Engineer: This site on a HAD hydrolase-like protein from Ignavibacteriota mixes hydrophobic helical surface with lysine, arginine and glutamate. How does an antibody Fv cover the greasy parts while satisfying the charges?

The target is: MKEIKVIVFDLGNVLIPFDFEKIKTALNKIDMGMGDHYAQIFEKNKEYFKNFEKGKIIESDFISQNLKWLDNKFDGEKFCEIFSDMFELNEKTISLLPRLKKYYRLILLSNTNSIHKKFGWEKYEFLCYFEKLILSHEVGALKPEKEIYNAVMDFTRESATSHLFIDDIYDYAAAAKKLGWDAIHFKNYEMLVDELKDRNIFVNI

The starting Fv is: VH: EVQLLESGGGLVQPGGSLRLSCAASGFSLKGYVLNWVRQAPGKGLEWVSSIEDITDDIYYADSVKGRFTISRDNSKNTLYLQMNSLRAEDTAVYYCAGQHLVYIRHVWGQGTTVTVSS VL: DIQMTQSPSSLSASVGDRVTITCRSSQRVSNSLNWYQQKPGKAPKLLIFVASNLRSGVPSRFRGSGSETDFTLTISGLQPEDSATYYCQQDFSAPITFGGGTKVEIK

Predicted starting complex, target first:
């Protein structure tokens, strides 16, 4: 019987919900309609933004391109601040981390980028509960590509069946299962606690 | 200013009772793991009791089980310790302490003295 | 119950010295180990959490290391204000337990 040794958490919408409306609101305050314009740019250029998450676009080029799209109305530092001001804390789910780390290795696995890391979330002290952060822009691959899950296993040196993955996106959880991991399609704290109990994973002090 | 302030200590005879209070100001106790820790004169620190941040699950040291009751009232922003059947060995300074596991915040009060003697 | 054994029970050192305090648990506590400083008549003050993480506002001369059962607090460049008693504390499982303390005195 294989026993879970590693619990792998998604960051966005599992630990730190994000809200693009915060970015739109901040841009609309600078110039009327700018936030709505940026939302259209994002929708039309999804592959470009995915390439930035893969680390395929130099940060300064990404900033310059976005400033051009926004009519060069402000500097790159202001852009990075606005672009990254969209995260909140899922405090209940985060509070499980210090309890789980007593018995399990904790790994973070995230599709993210260098700007969101630096200006958005790397300041959060709860990151101290993770043994390793596996980030798409550092690996050069995204979930659900097998390469980013392999990067986790290369670090842990544990069998696939020893990994439990928690992600709010069904396809990302399903991709982990194809590799022999267990996975939970995260919906909320209460569901996660129930799913952990079903696996005899307890979250007490 | 963020502060925990203990009260309710005093001199009591063996077999007596006291209720300690720990009032928080400048922050909310909601979401904190809360602890009572005591220190007998000239001795080290001894954990007494805890109440968890979300589930409100409660734990006691063996030396106080059945005699002490921890409770939290978030509407009053106050932690309590009801101490019954007090013994001489319960003589100590009692600290309340809070820990927020998400923001990694630690707050300690300055303590209240309990003396159990005849 | 998890027993925490601190060593030494006391030490005396000069300003500028490097001081090492050890803490050993009777059972595995992973990284669930905190270090506290206590001055006479004062409440304990958290220095180090999760074995090695320095609390904001604590001088960088304090360093925590170790995992599992063996932990170390190091003070590099001892200062007069570091005269205090130091406690390790596990929060791996209830009952939560403290080490016996290490009294650090300045020569």
């Amino acid at each position: 019987m294989k026993e879970i040794k590693v619990i792998v958490f998604d960051l966005g919408n599992v630990l730190i919900p994000f809200d693009f409306e915060k970015i739109k609101t901040a841009l609309n305050k600078i110039d009327m309609g700018m936030g709505d314009h940026y939302a259209q740019i994002f929708e039309k250029n999804k592959e470009y933004f995915k390439n930035f998450e893969k680390g395929k676009i130099i940060e300064s080029d990404f900033i310059s391109q976005n400033l051009k799209w926004l009519d060069n109305k402000f500097d790159g530092e202001k852009f990075c601040e606005i672009f990254s001001d969209m995260f909140e804390l899922n405090e209940k789910t985060i509070s499980l981390l210090p309890r789980l780390k007593k018995y399990y290795r904790l790994i973070l696995l995230s599709n993210t980028n260098s700007i969101h890391k630096k200006f958005g979330w790397e300041k959060y002290e709860f990151l101290c509960y993770f043994e390793k952060l596996i980030l798409s822009h550092e690996v050069g691959a995204l979930k659900p590509e097998k390469e980013i899950y392999n990067a986790v296993m290369d670090f842990t040196r544990e069998s696939a069946t020893s990994h439990l993955f928690i992600d709010d996106i069904y396809d990302y959880a399903a991709a982990a299962k194809k590799l022999g991991w267990d996975a939970i399609h995260f919906k909320n704290y209460e569901m996660l606690v129930d799913e952990l109990k079903d696996r005899n994973i307890f979250v007490n002090i | 200013e963020v502060q925990l302030l203990e009260s309710g200590g005093g001199l009591v005879q063996p077999g007596g009772s006291l209720r300690l209070s720990c009032a928080a100001s400048g922050f909310s106790l909601k979401g904190y793991v809360l602890n009572w820790v005591r220190q007998a004169p000239g001795k080290g620190l001894e954990w007494v009791s805890s109440i968890e941040d979300i589930t409100d699950d409660i734990y006691y040291a063996d030396s106080v089980k059945g005699r002490f009751t921890i409770s939290r009232d978030n509407s009053k922003n106050t932690l309590y310790l009801q101490m019954n059947s007090l013994r001489a060995e319960d003589t100590a300074v009692y600290y309340c302490a809070g820990q927020h596991l998400v923001y990694i915040r630690h707050v300690w009060g300055q303590g209240t003295t309990v003396t159990v003697s005849s | 119950d998890i027993q925490m054994t601190q060593s030494p029970s006391s030490l005396s050192a000069s300003v500028g010295d490097r001081v090492t305090i050890t803490c050993r648990s009777s059972q595995r506590v992973s990284n669930s180990l905190n270090w506290y400083q206590q001055k006479p008549g004062k409440a304990p003050k958290l220095l180090i959490f999760v074995a090695s993480n320095l609390r904001s506002g604590v001088p960088s001369r304090f360093r925590g290391s170790g995992s599992e059962t063996d932990f170390t607090l190091t003070i590099s460049g001892l200062q007069p204000e570091d005269s205090a008693t130091y406690y390790c504390q596990q929060d791996f499982s209830a009952p939560i337990t403290f080490g016996g303390g290490t009294k650090v005195e300045i020569k």

Analyst: All structures and binding effects here are computed, and none is measured. Numbering is sequential along the target, heavy chain (HC) and light chain (LC). Each mutant is compared with the parent, the best design so far.

Engineer: What about HC V102R with LC N53L?

Analyst: HC Val102, in CDR-H3, packs against target Glu91, Ile94 and Ser95, while LC Asn53 grazes target Cys128. The pair is predicted to destabilize the complex greatly. No reliable pose emerges. Arginine may be too long and charged for the valine's spot, though either swap could be responsible.

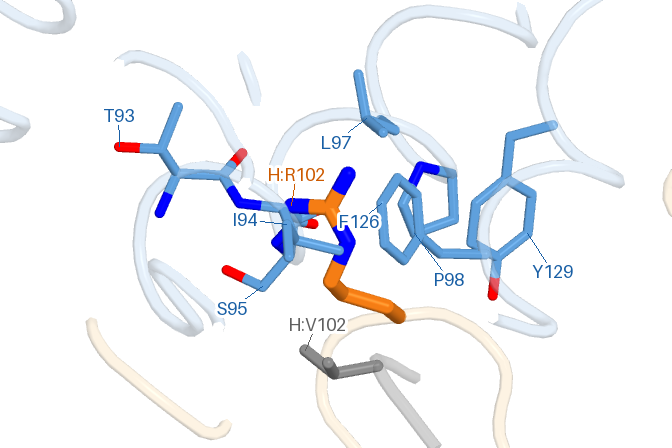
HC V102R overlaid on the parent's pose near target Ile94, Ser95 and Pro98, with the old side chain gray, the new orange and the target blue. These views use one predicted model apiece and draw its polar contacts as dashes; the discussion ignores those that don't recur across predictions.

Engineer: And HC Y59Q?

Analyst: This CDR-H2 tyrosine only brushes target Asn204 and Ile205. The swap is predicted to destabilize the complex severely. Glutamine makes no lasting contact, and losses elsewhere include the salt bridge from HC Asp53 to target Arg99, so the ring may brace its loop.

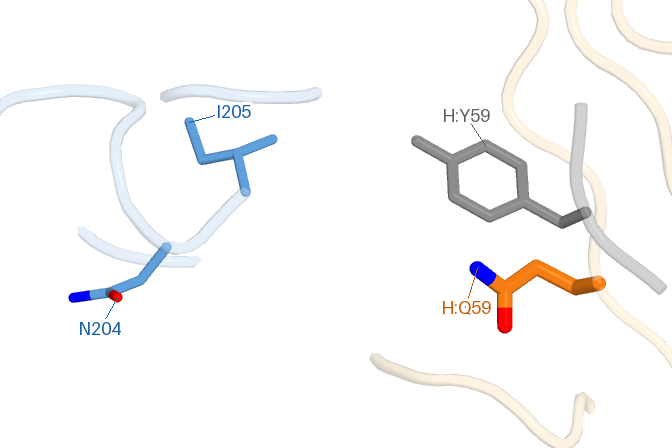
HC Y59Q with target Asn204 and Ile205.

Engineer: What does LC S32M do?

Analyst: The serine, in CDR-L1, lightly touches target Lys101 and Lys102. Methionine is predicted to destabilize the complex. It merely skims target Pro98 and Lys101, and LC Asp91 loses its backbone hydrogen bond to Lys102. A long nonpolar chain probably suits these lysines poorly.

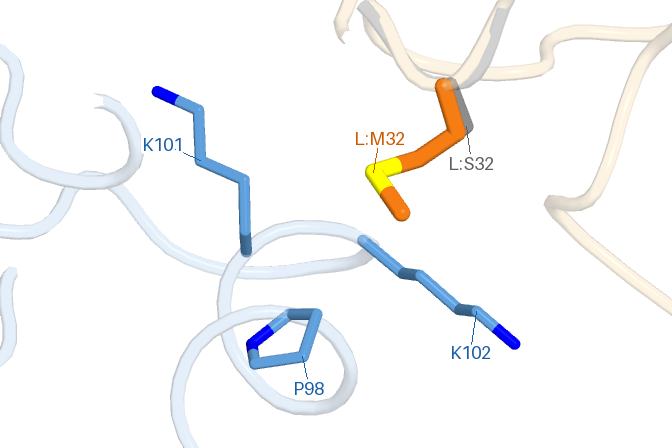
LC S32M with target Pro98, Lys101 and Lys102.

Engineer: Suppose we combine HC D53N and LC N31I.

Analyst: HC Asp53 forms a salt bridge with target Arg99, and LC Asn31 grazes target Lys101. This mutant is predicted to destabilize the complex. Isoleucine now packs against Lys101, but the salt bridge becomes just a hydrogen bond. Lost charge pairing is a plausible cause, though not isolated.

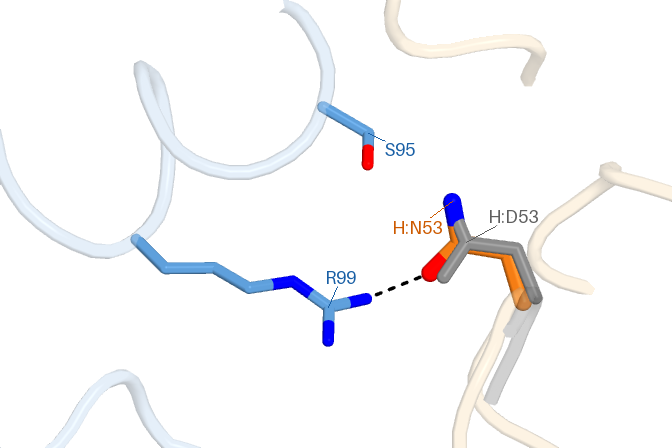
HC D53N with target Ser95 and Arg99.

Engineer: How about HC I104M with LC S93D?

Analyst: HC Ile104 rests on target Glu125 and Tyr129, and LC Ser93 brushes target Lys102. Together the swaps are predicted to destabilize the complex sharply. Methionine keeps both partners, while aspartate only skims target Tyr103, with no bridge to the lysine. These contacts don't explain so large an effect.

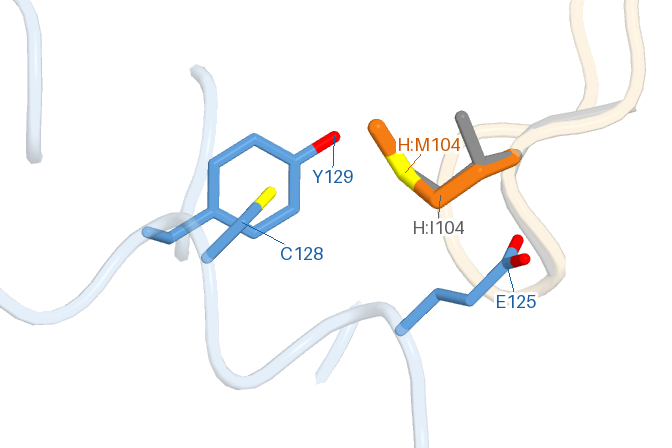
HC I104M with target Glu125, Cys128 and Tyr129.

Engineer: And HC L101F with HC Y103N?

Analyst: HC Leu101 packs against target Pro98, and its backbone hydrogen-bonds to target Tyr129. HC Tyr103 covers target Leu89 and Glu91, hydrogen-bonding to the latter. The pair is predicted to destabilize the complex greatly. Phenylalanine packs on Pro98 and Tyr129, but both hydrogen bonds vanish, and asparagine seems too short to replace the tyrosine's packing.

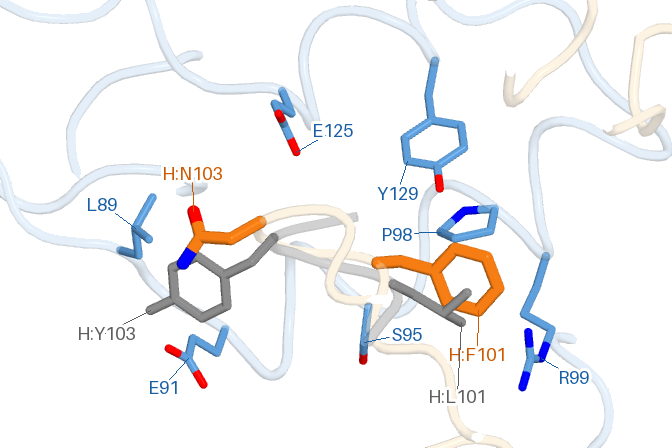
HC L101F and Y103N with target Leu89, Glu91, Pro98 and Tyr129.

Engineer: What happens with LC N31T and LC A94Y?

Analyst: LC Asn31 grazes target Lys101, and LC Ala94 grazes target Ile205. This mutant is predicted to stabilize the complex and becomes the parent. Threonine still only brushes Lys101 and tyrosine has no steady partner, so the contacts leave the gain unexplained.

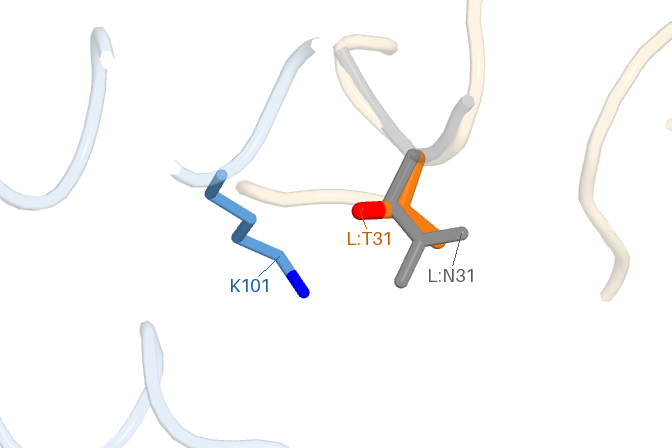
LC N31T with target Lys101.

Engineer: What of HC D53S with HC H100L?

Analyst: HC Asp53 pairs with target Arg99, and HC His100 lightly touches target Glu91. The swaps are predicted to destabilize the complex severely. The pose is too uncertain to read contacts from. Removing the charge may again matter, but the histidine swap could too.

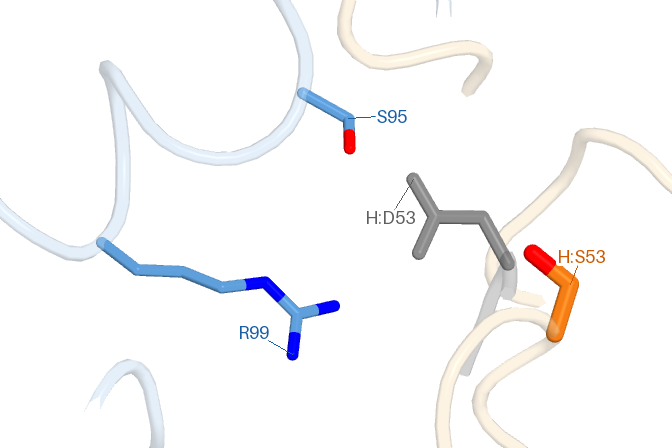
HC D53S with target Ser95 and Arg99.

Engineer: And HC S28T?

Analyst: This CDR-H1 serine has no steady target contact. The swap is predicted to leave stability essentially unchanged, and the parent stays. Threonine finds no partner either, which likely explains the tolerance, although HC Ile54 loses its packing on target Lys92.

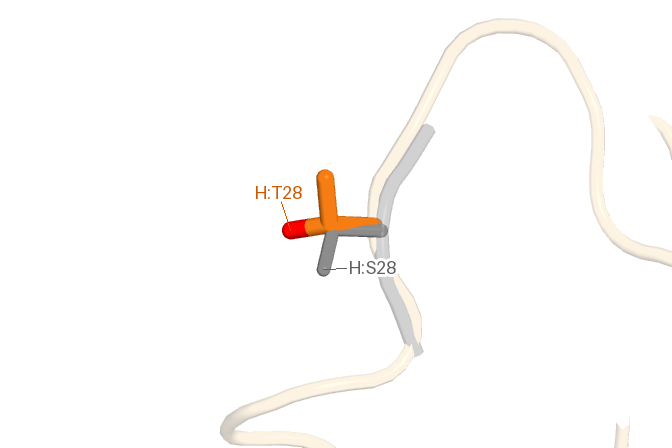
HC S28T, with no target residue near enough to draw.

Engineer: What does HC L101G do?

Analyst: The leucine supplies packing on target Pro98 and a backbone hydrogen bond to target Tyr129. Glycine is predicted to destabilize the complex greatly. The bond survives but the packing goes, suggesting that Pro98 needs covering. Glycine may also loosen the loop.

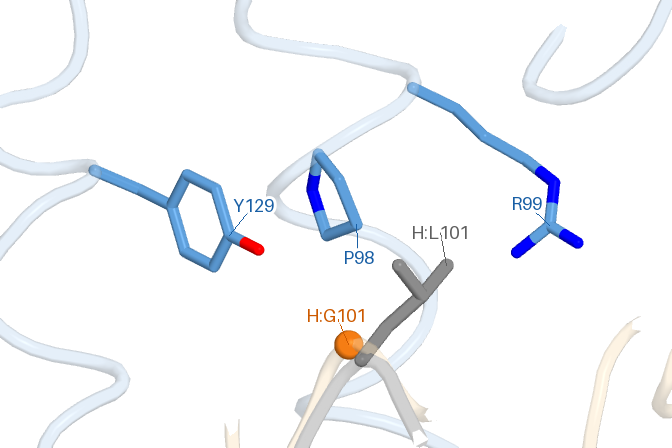
HC L101G with target Pro98, Arg99 and Tyr129.

Engineer: How does LC F92L fare?

Analyst: This CDR-L3 phenylalanine lies against target Lys102 and Tyr103, its backbone hydrogen-bonding to Lys102. Leucine is predicted to destabilize the complex. It keeps its Lys102 contacts but loses Tyr103, and LC Arg28 loses its hydrogen bond to the Lys102 backbone. The broader ring probably spans both residues better.

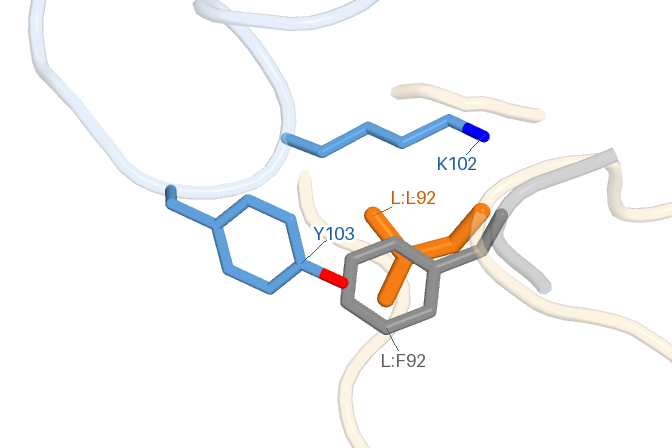
LC F92L with target Lys102 and Tyr103.

Engineer: And HC L101I?

Analyst: Again the leucine touches target Pro98 and Tyr129. Its isomer is predicted to destabilize the complex sharply. Pro98 stays covered, but the backbone bond to Tyr129 disappears, and HC Val102 and Tyr103 lose some packing. Branching next to the backbone may distort the loop.

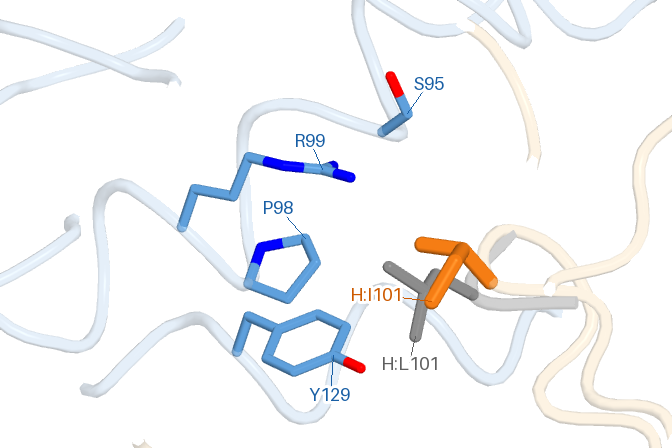
HC L101I with target Ser95, Pro98, Arg99 and Tyr129.

Engineer: What about HC I104M with LC T31N?

Analyst: HC Ile104 packs on target Glu125 and Tyr129, and LC Thr31 brushes target Lys101. The combination is predicted to destabilize the complex. Both new residues keep the same partners, so the contacts offer no reason, and either swap may contribute.

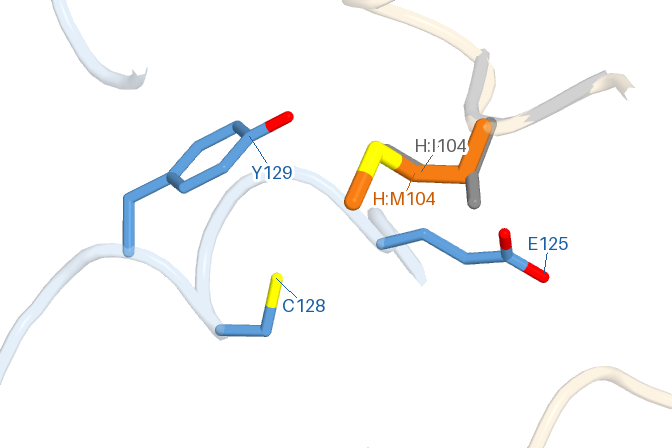
HC I104M with target Glu125, Cys128 and Tyr129.

Engineer: And HC L101N with LC S32D?

Analyst: HC Leu101 meets target Pro98 and Tyr129, while LC Ser32 grazes target Lys102. This pair is predicted to stabilize the complex and is carried forward. Asparagine, shaped much like leucine, keeps both the packing and the backbone bond. Aspartate forms salt bridges with target Lys101 and Lys102. That pairing plausibly helps, but neither swap is tested alone.

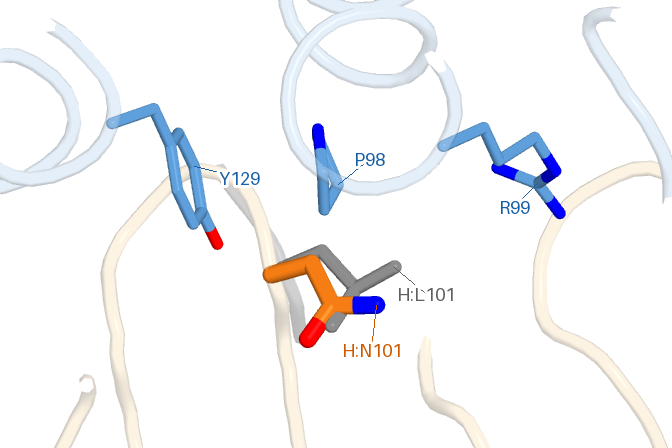
HC L101N with target Pro98, Arg99 and Tyr129.

Engineer: What does HC I104L do?

Analyst: The isoleucine sits against target Glu125 and Tyr129. Leucine is predicted to stabilize the complex, giving a new parent. It keeps both contacts and adds target Cys128, probably because branching farther out fits this patch better.

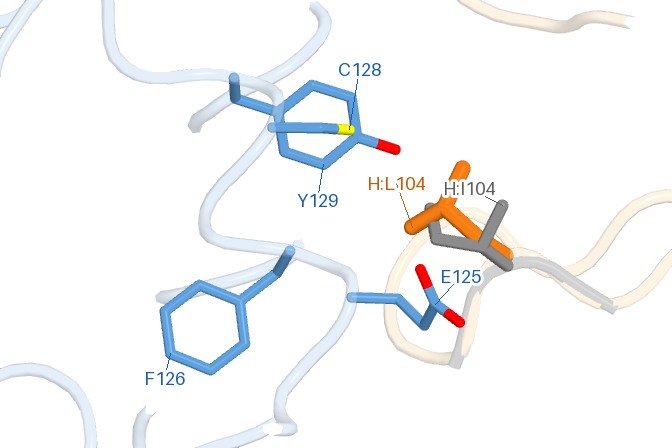
HC I104L with target Glu125, Phe126, Cys128 and Tyr129.

Engineer: Which design is best overall?

Analyst: That last mutant, carrying HC L101N and I104L with LC N31T, S32D and A94Y. Together they are predicted to stabilize the complex greatly relative to the start. The modelled interface is confident, and in it LC Thr31 hydrogen-bonds to target Lys101.

Its sequence is: VH: EVQLLESGGGLVQPGGSLRLSCAASGFSLKGYVLNWVRQAPGKGLEWVSSIEDITDDIYYADSVKGRFTISRDNSKNTLYLQMNSLRAEDTAVYYCAGQHNVYLRHVWGQGTTVTVSS VL: DIQMTQSPSSLSASVGDRVTITCRSSQRVSTDLNWYQQKPGKAPKLLIFVASNLRSGVPSRFRGSGSETDFTLTISGLQPEDSATYYCQQDFSYPITFGGGTKVEIK

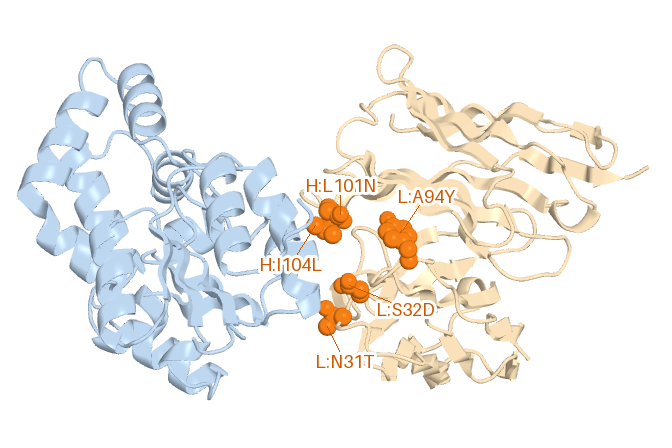
The final complex, target pale blue and binder pale orange, with side chains that differ from the start as orange spheres.

Engineer: So what does this target want from a binder?

Analyst: The predictions favor acids facing its basic residues: HC Glu52 and Asp53 at target Arg99, and LC Asp32 at target Lys101 and Lys102. In CDR-H3 they favor a leucine-shaped residue at HC 101 that covers target Pro98 and preserves the backbone bond to target Tyr129, followed by valine, tyrosine and leucine. They also favor rings at LC 92 and HC 59, although the latter makes little contact.

They disfavor glycine or isoleucine at HC 101 and methionine at LC 32. On weaker evidence from paired swaps, they also disfavor a neutral HC 53, arginine at HC 102, phenylalanine at HC 101, asparagine at HC 103 and methionine at HC 104.